# Side-chain changes in a minibinder against a DUF192 protein

The target is a DUF192 domain-containing protein from Bacillota, and the sequence used may cover just one domain of it. Its binding site combines a helical segment bearing exposed hydrophobic side chains with loops rich in aromatic residues and arginine.

Target sequence: MKAVNRSKNTVLAERLILAATFRERLVGLIGTDRLERGSGLLLIPCRAVHTYFMRYAIDAVYLDGSGRVVKVIDTMLPYTFGPVVKEARAVLELPAGTCRGTSTEEGDLFEFVQEVGI

Starting minibinder, 92 residues: MSEKLKKLIKPLKDFLKWAAKQYKVAKEEFKEDVEDGLRMKFKIDKDGNVKVTFPDDEPGENVVVIDFEDEDGNSGTFTAHDDEDEVEYVLN

Co-folded model of the target and the binder:
């Protein structure tokens, strides 16, 4: 699954992992060494994230139900709680610097593309 | 109590408090079919790296729990309710 910013024609992640259960969303990236370039975690449903017990920074993109960006956190440091964003329905966690490198900003429209194979 | 363990108390309390709020959000706002409470087991290595697992038992009554242990034999339990700001804890 890929995350594509249609407003900027950029790809933010090529290999998304989905965190859909409450347990998966709560754990997030705890216990991981790093988030590889081109990888990401999509938390859904979600209105807030954290970096507690992490050893590296990430970028966080808050999305509404239409896939529109409602908040960007560029370089969220370890041991941080992100804000609660009431309009958010999902959060995309990415390697730090990804949003800056793709010019991703509030109001951008994301699309999630699943490769279909036979 | 070791100096390493003392440094973990506040992060564990802060995270558990946050987790209890998210548990309430999952139940009430997302309308998820969540468990009766949540228990997490934290294993902490010598470098401070945390691994989280989920035992099959449910603490009940909108209760969120962290059981932790480290490689030095320290252990404890942190408990929060999803509608309270306080975290209770016991160290072994």

All structures and outcomes here are computational predictions, and none has been tested experimentally.

The binder lays helix 1 across the site, while strands 1 and 2 and nearby loops supply further contacts. Each round changes the parent, meaning the best design so far, and is compared with it. Changes are always made in the binder.

## The middle of helix 1 and strand 2

Round 1 changes Phe15 to His, which is expected to reduce affinity sharply. In helix 1, Phe15 packs against target Leu26, His50, Tyr52 and Phe53. Histidine keeps the Phe53 contact and hydrogen-bonds to His50, but gives up Leu26 and Tyr52. Binder Ala19 and Met40 also lose target Leu26. The new hydrogen bond appears to be poor compensation for the lost nonpolar packing.

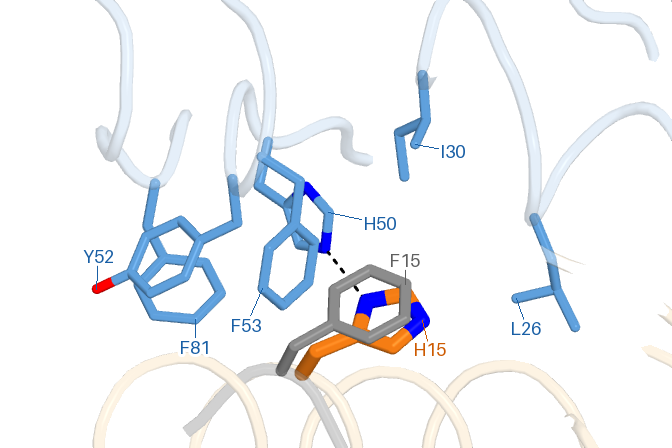
Phe15 to His among target Leu26, His50, Tyr52 and Phe53, with the old side chain gray, the new one orange and target residues blue. Only one of the repeated predictions is pictured each time, with dashes for its possible hydrogen bonds; only those that persist from model to model count as bonds in the text.

In round 2, Asn49 to Gln leaves predicted affinity about the same. This strand 2 residue still packs on target Arg55, but the longer amide now touches target Gly31 and hydrogen-bonds to target Asp33 instead of Arg55. One polar partner seems as useful as the other, and the change is not kept.

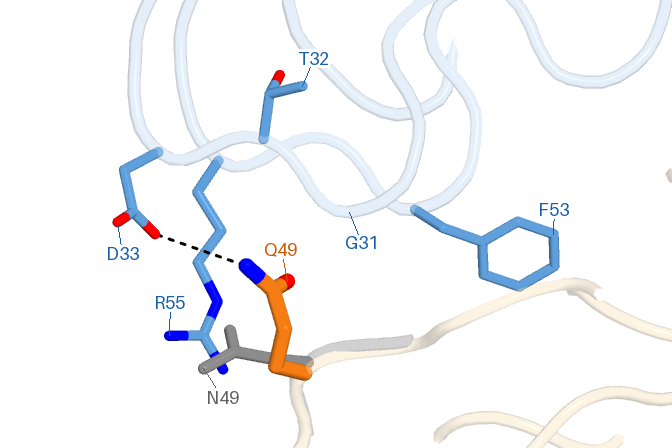
Asn49 to Gln beside target Gly31, Asp33 and Arg55.

With Phe15 to Asn in round 3, the modelled interface deteriorates severely. Like histidine, asparagine hydrogen-bonds to target His50 and, of the original packing, retains only target Phe53. The two results suggest that this hollow needs hydrophobic bulk more than a polar partner. The starting design remains the parent.

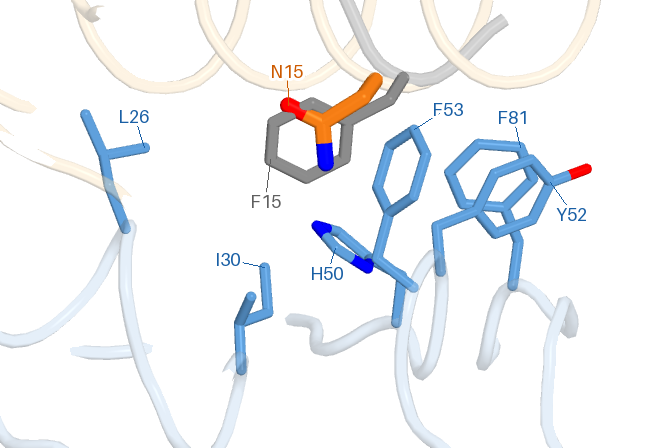
Phe15 to Asn among target Leu26, His50, Tyr52 and Phe53.

## Around target Arg47 and Arg23

Round 4 combines Phe30 to Tyr with Phe54 to Lys and is expected to enhance affinity. Phe30, in helix 1, packs on target Pro45, Cys46 and Arg47. Tyrosine keeps Pro45 and hydrogen-bonds to the Arg47 backbone, a plausible use for a hydroxyl beside a loop. Lys54, in a binder loop, abandons the phenylalanine's packing on target Arg23 and Val27, while binder Leu38 and the backbone of binder Arg39 pick up Arg23. Neither change can be credited alone, and both enter the new parent.

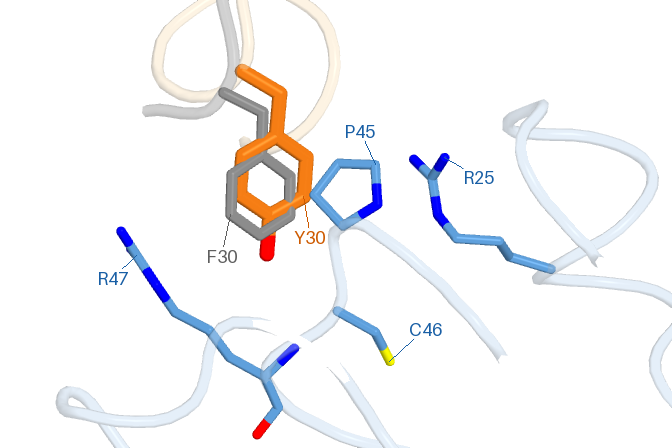
Phe30 to Tyr beside target Pro45, Cys46 and Arg47.

Tyr30 to Phe and Arg39 to Tyr, in round 5, are expected to reduce affinity greatly. Phe30 trades the hydrogen bond for its earlier packing on target Pro45, Cys46 and Arg47. In strand 1, Tyr39 keeps the backbone hydrogen bond to target Arg23. These modest shifts do not explain so large a loss.

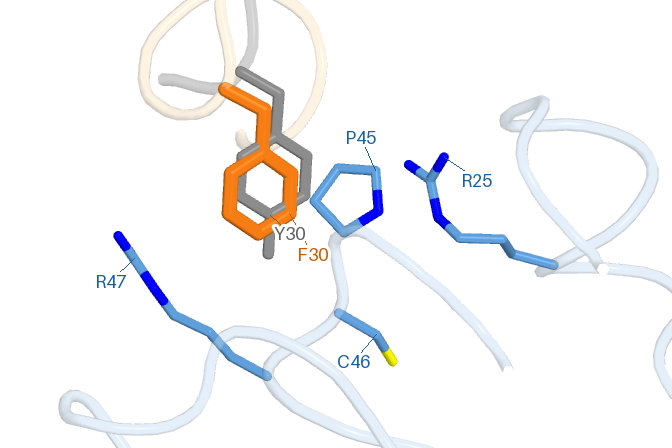
Tyr30 to Phe beside target Pro45, Cys46 and Arg47.

Round 6 tests Glu29 to Lys, and the modelled interface holds level. The helix 1 glutamate forms a salt bridge with target Arg47, whereas lysine makes no lasting contact. Since even charge reversal is tolerated, the bridge probably contributes little, as is common for ion pairs exposed to water.

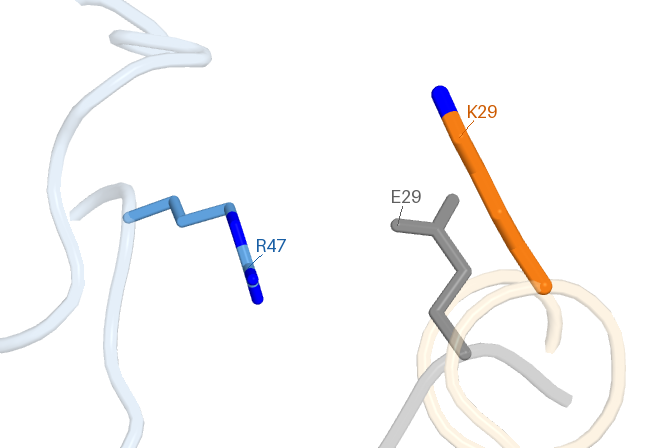
Glu29 to Lys near target Arg47.

In round 7, Ala19 to Lys and Arg39 to Lys bring a steep fall in predicted affinity. Ala19, in helix 1, sits against target Leu26, and lysine extends to target Phe22 as well, placing a long, charged side chain on a hydrophobic surface. Lys39 loses the backbone hydrogen bond to target Arg23 and only grazes that residue. Either change could be responsible, and the round 4 design remains the parent.

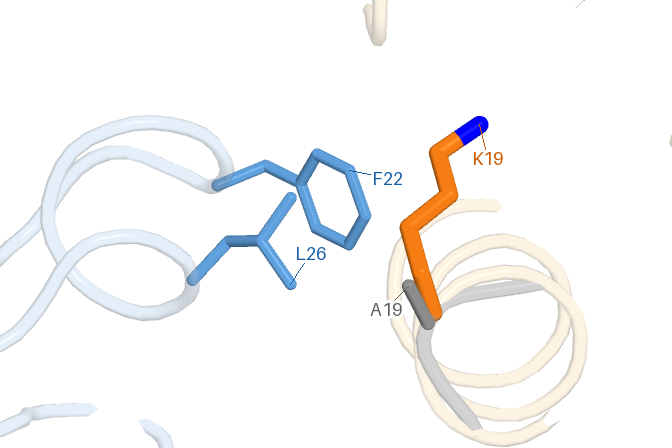
Ala19 to Lys against target Phe22 and Leu26.

## Along helix 1 and the adjoining strands

Leu12 to Ile, in round 8, has no appreciable effect on expected affinity. Both isomers pack on target Phe53 from the early part of helix 1, so this contact seems indifferent to where the side chain branches.

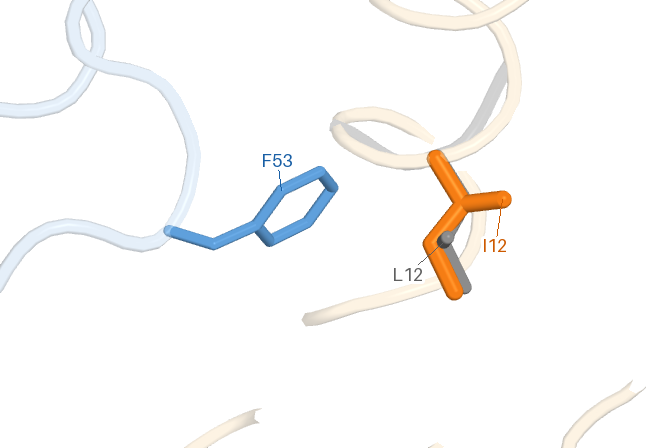
Leu12 to Ile against target Phe53.

Round 9 pairs Gln22 to Asn with Pro55 to Ala, and the modelled interface neither improves nor deteriorates. Either amide at helix position 22 only brushes target Phe22. The loop proline has no stable target contact, and alanine just reaches target Arg23. The backbone hydrogen bond from binder Arg39 disappears without evident cost.

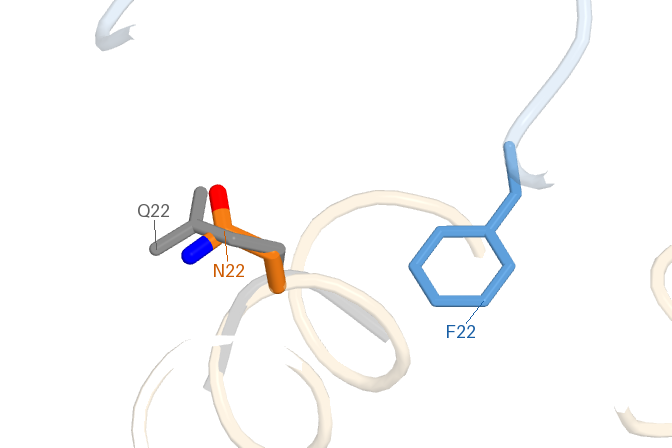
Gln22 to Asn near target Phe22.

After Tyr30 to Phe and Glu58 to Pro in round 10, predicted affinity is much as before. Phe30 again swaps the hydrogen bond for broader packing on the target loop, while binder loop position 58 makes no steady contact in either form. The hydroxyl therefore looks dispensable, which points to Tyr39 as the likelier cause of the loss in round 5.

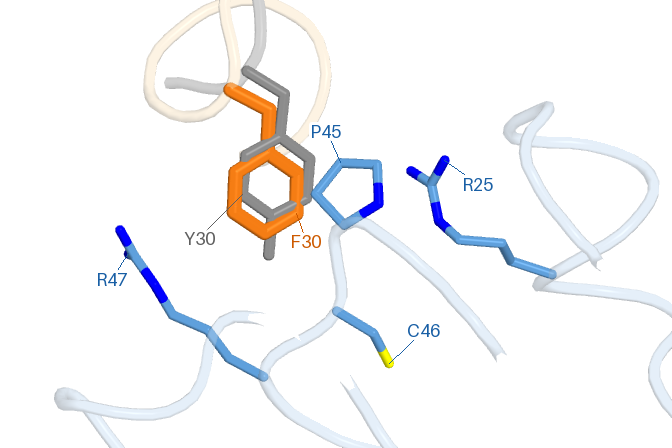
Tyr30 to Phe with target Arg25, Pro45, Cys46 and Arg47.

The modelled interface deteriorates in round 11, which changes Glu29 to Ser and Val52 to Phe. Serine loses the salt bridge to target Arg47. On strand 2, phenylalanine packs on target Val27 and Ile30, just as valine does. Because round 6 loses the bridge harmlessly, crowding by the larger ring is a plausible explanation, though it is not tested alone.

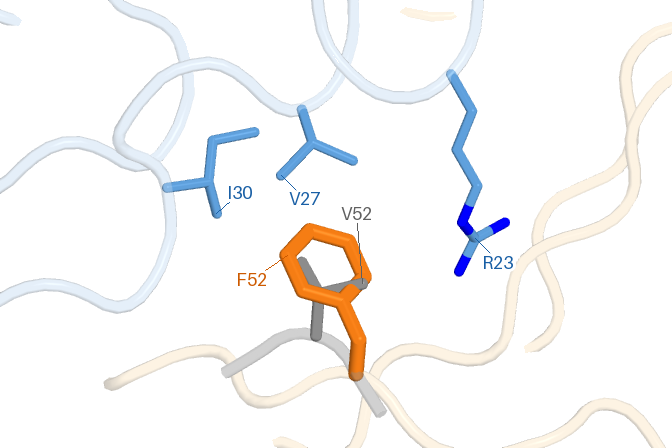
Val52 to Phe against target Val27 and Ile30.

Round 12 introduces Phe15 to Leu and Arg39 to Trp, and a large reduction in affinity is expected. Leucine retains target His50, Tyr52 and Phe53 but, like histidine and asparagine, fails to reach target Leu26. Trp39 preserves the backbone hydrogen bond to target Arg23. Leucine may be too small to span the hollow, but the accompanying change at position 39 prevents a firm attribution.

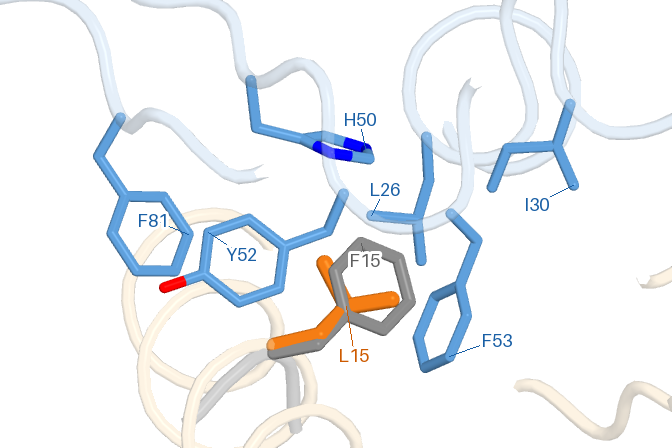
Phe15 to Leu among target Leu26, His50, Tyr52 and Phe53.

For Glu29 to Gln and Asn49 to Gln in round 13, the prediction is essentially unchanged affinity. Gln29 replaces the salt bridge to target Arg47 with a hydrogen bond. Gln49 keeps its packing on target Arg55 and adds a hydrogen bond to target Asp33. Both positions again appear permissive.

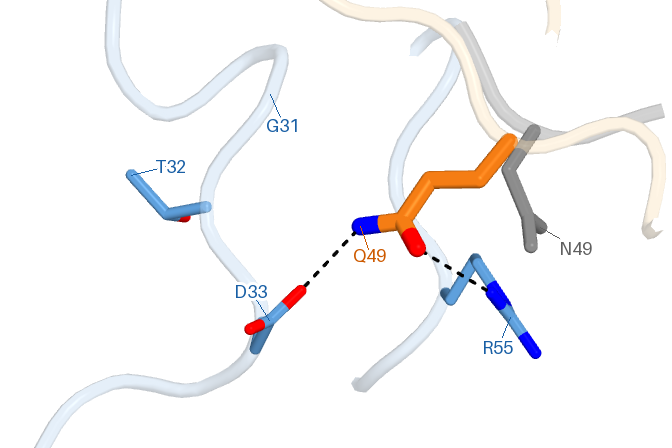
Asn49 to Gln near target Asp33 and Arg55.

Trp18 to Asn together with Tyr30 to Val, in round 14, is expected to reduce affinity. From helix 1, Trp18 covers target Leu26, Ala48, Val49, His50 and Phe81, of which asparagine reaches only Phe81. Val30 loses its hold on the target's Pro45 to Arg47 loop. The loss probably reflects the surface left uncovered, though the share due to each change is unknown.

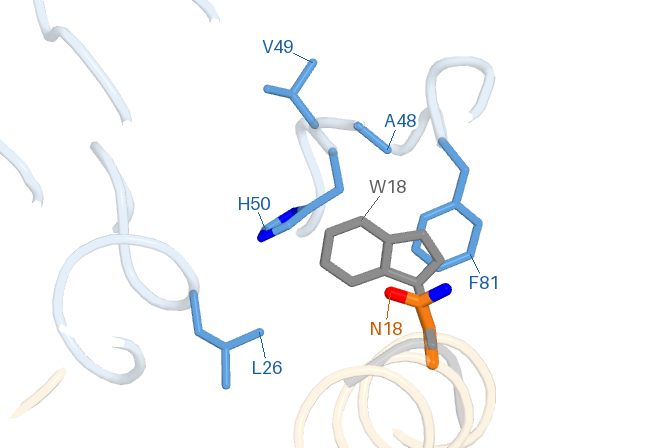
Trp18 to Asn facing target Leu26, Ala48, Val49, His50 and Phe81.

Round 15 changes Trp18 to Phe and Tyr30 to Phe, leaving the modelled interface comparable to the parent's. Phe18 reaches the same target residues as tryptophan, and Phe30 packs on target Pro45, Cys46 and Arg47 in place of the hydrogen bond. Read with round 14, this suggests that a flat aromatic face matters more than the particular ring.

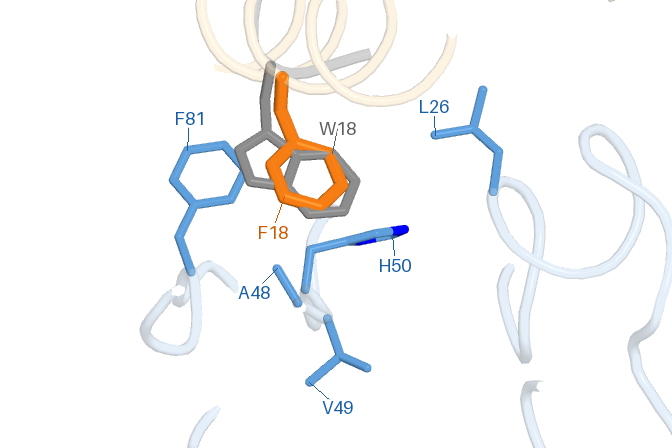
Trp18 to Phe facing target Leu26, Ala48, Val49, His50 and Phe81.

In round 16, Gln22 to Ile makes little difference to expected affinity. Isoleucine packs on target Phe22, which glutamine only skims. That ring already meets binder Tyr23, Ala26 and Leu38, so further cover may add little.

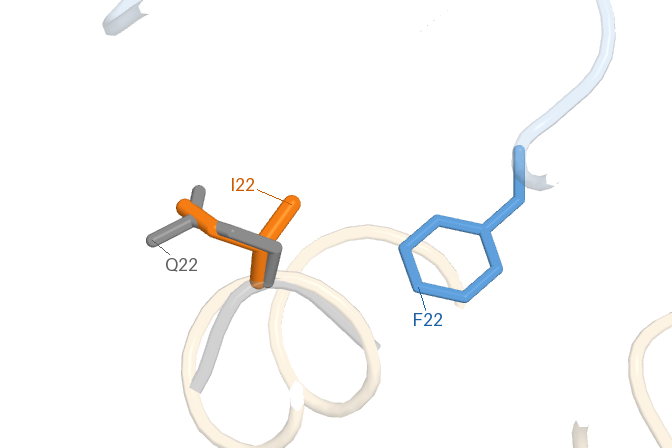
Gln22 to Ile beside target Phe22.

Glu29 to Tyr and Leu38 to Ile, in round 17, leave the modelled interface on a par with the parent's. Tyr29 gives up the salt bridge and lightly touches target Arg47 and Arg89. On strand 1, Ile38 keeps target Phe22 but loses target Arg23, which forms a salt bridge with binder Glu35, perhaps in compensation. The parent is still the round 4 design.

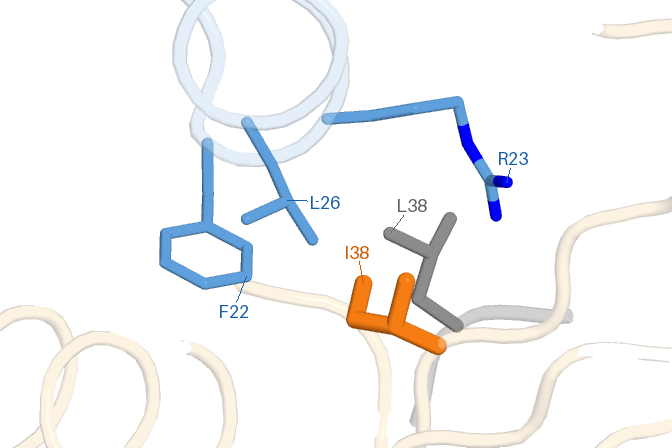
Leu38 to Ile near target Phe22, Arg23 and Leu26.

## The binder loops and the face opposite target Phe22

Round 18 changes Leu8 to Pro, and the modelled interface improves. In the loop preceding helix 1, Leu8 packs on target Phe53, whereas proline has no persistent target contact. Binder Val50 gains packing on target Ile30, and binder Val64 on target Phe22. Binder Pro11 loses target Tyr79, and Arg39 loses its backbone hydrogen bond. Proline may stiffen the loop and adjust how the binder sits, but the contacts alone do not establish why it helps. This design becomes the parent.

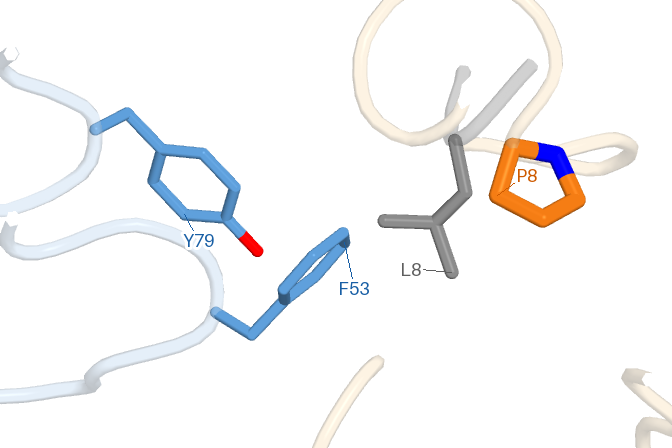
Leu8 to Pro near target Phe53 and Tyr79.

With Tyr23 to Leu and Lys54 to Phe in round 19, no notable shift in affinity is expected. In helix 1, leucine packs on target Phe22 as tyrosine does, although binder Ala26 and Val64 lose that ring. Phe54 restores packing on target Arg23 and Val27 without net benefit, and neither change is kept.

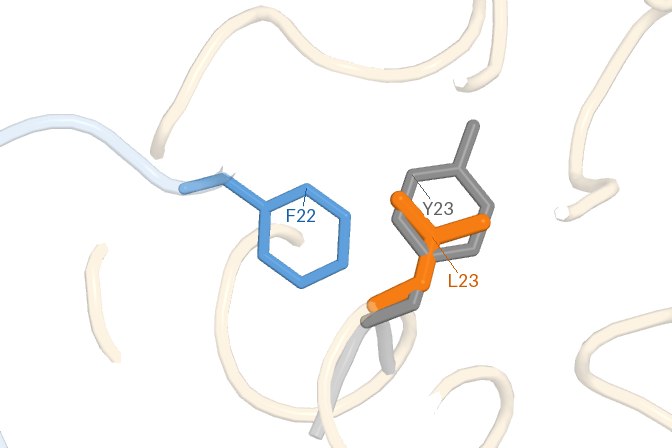
Tyr23 to Leu against target Phe22.

## The interface as a whole

The best design overall comes from round 18 and carries Leu8 to Pro, Phe30 to Tyr and Phe54 to Lys. Its interface is predicted with confidence, and its affinity is expected to exceed that of the starting design.

Final sequence: MSEKLKKPIKPLKDFLKWAAKQYKVAKEEYKEDVEDGLRMKFKIDKDGNVKVTKPDDEPGENVVVIDFEDEDGNSGTFTAHDDEDEVEYVLN

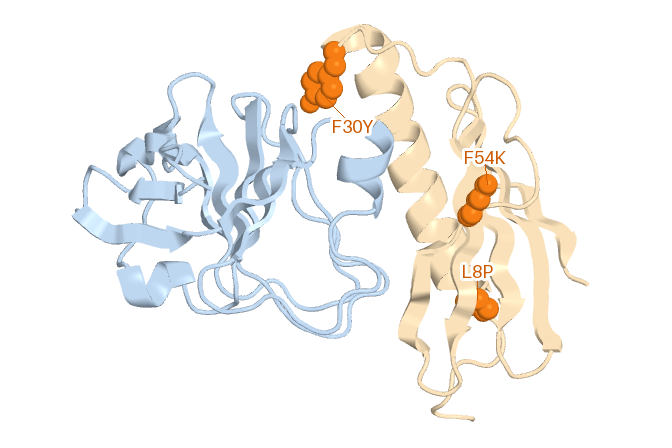
The final complex, with the target pale blue, the binder pale orange and side chains that differ from the start as orange spheres.

The predictions favor a hydrophobic centre built around binder Phe15, which spans target Leu26, His50, Tyr52 and Phe53. Beside it, they favor Trp or Phe at binder position 18, and Tyr or Phe at position 30 against the target's Pro45 loop. Leu or Ile at position 12 suits target Phe53, while binder Tyr23, Ala26 and Leu38 enclose target Phe22. Paired changes tentatively support compact residues at binder positions 19 and 52, facing target Leu26 and Val27 respectively. Proline is preferred to leucine at position 8, whereas positions 22, 29 and 49 accept alternatives with little predicted effect.

The clearest thing to avoid is a polar residue at binder position 15, even one that gains a hydrogen bond. The predictions also argue against removing the rings at positions 18 and 30 together. Binder Arg39 is best retained, since every design that replaces it has much lower predicted affinity, although each of those carries a second change.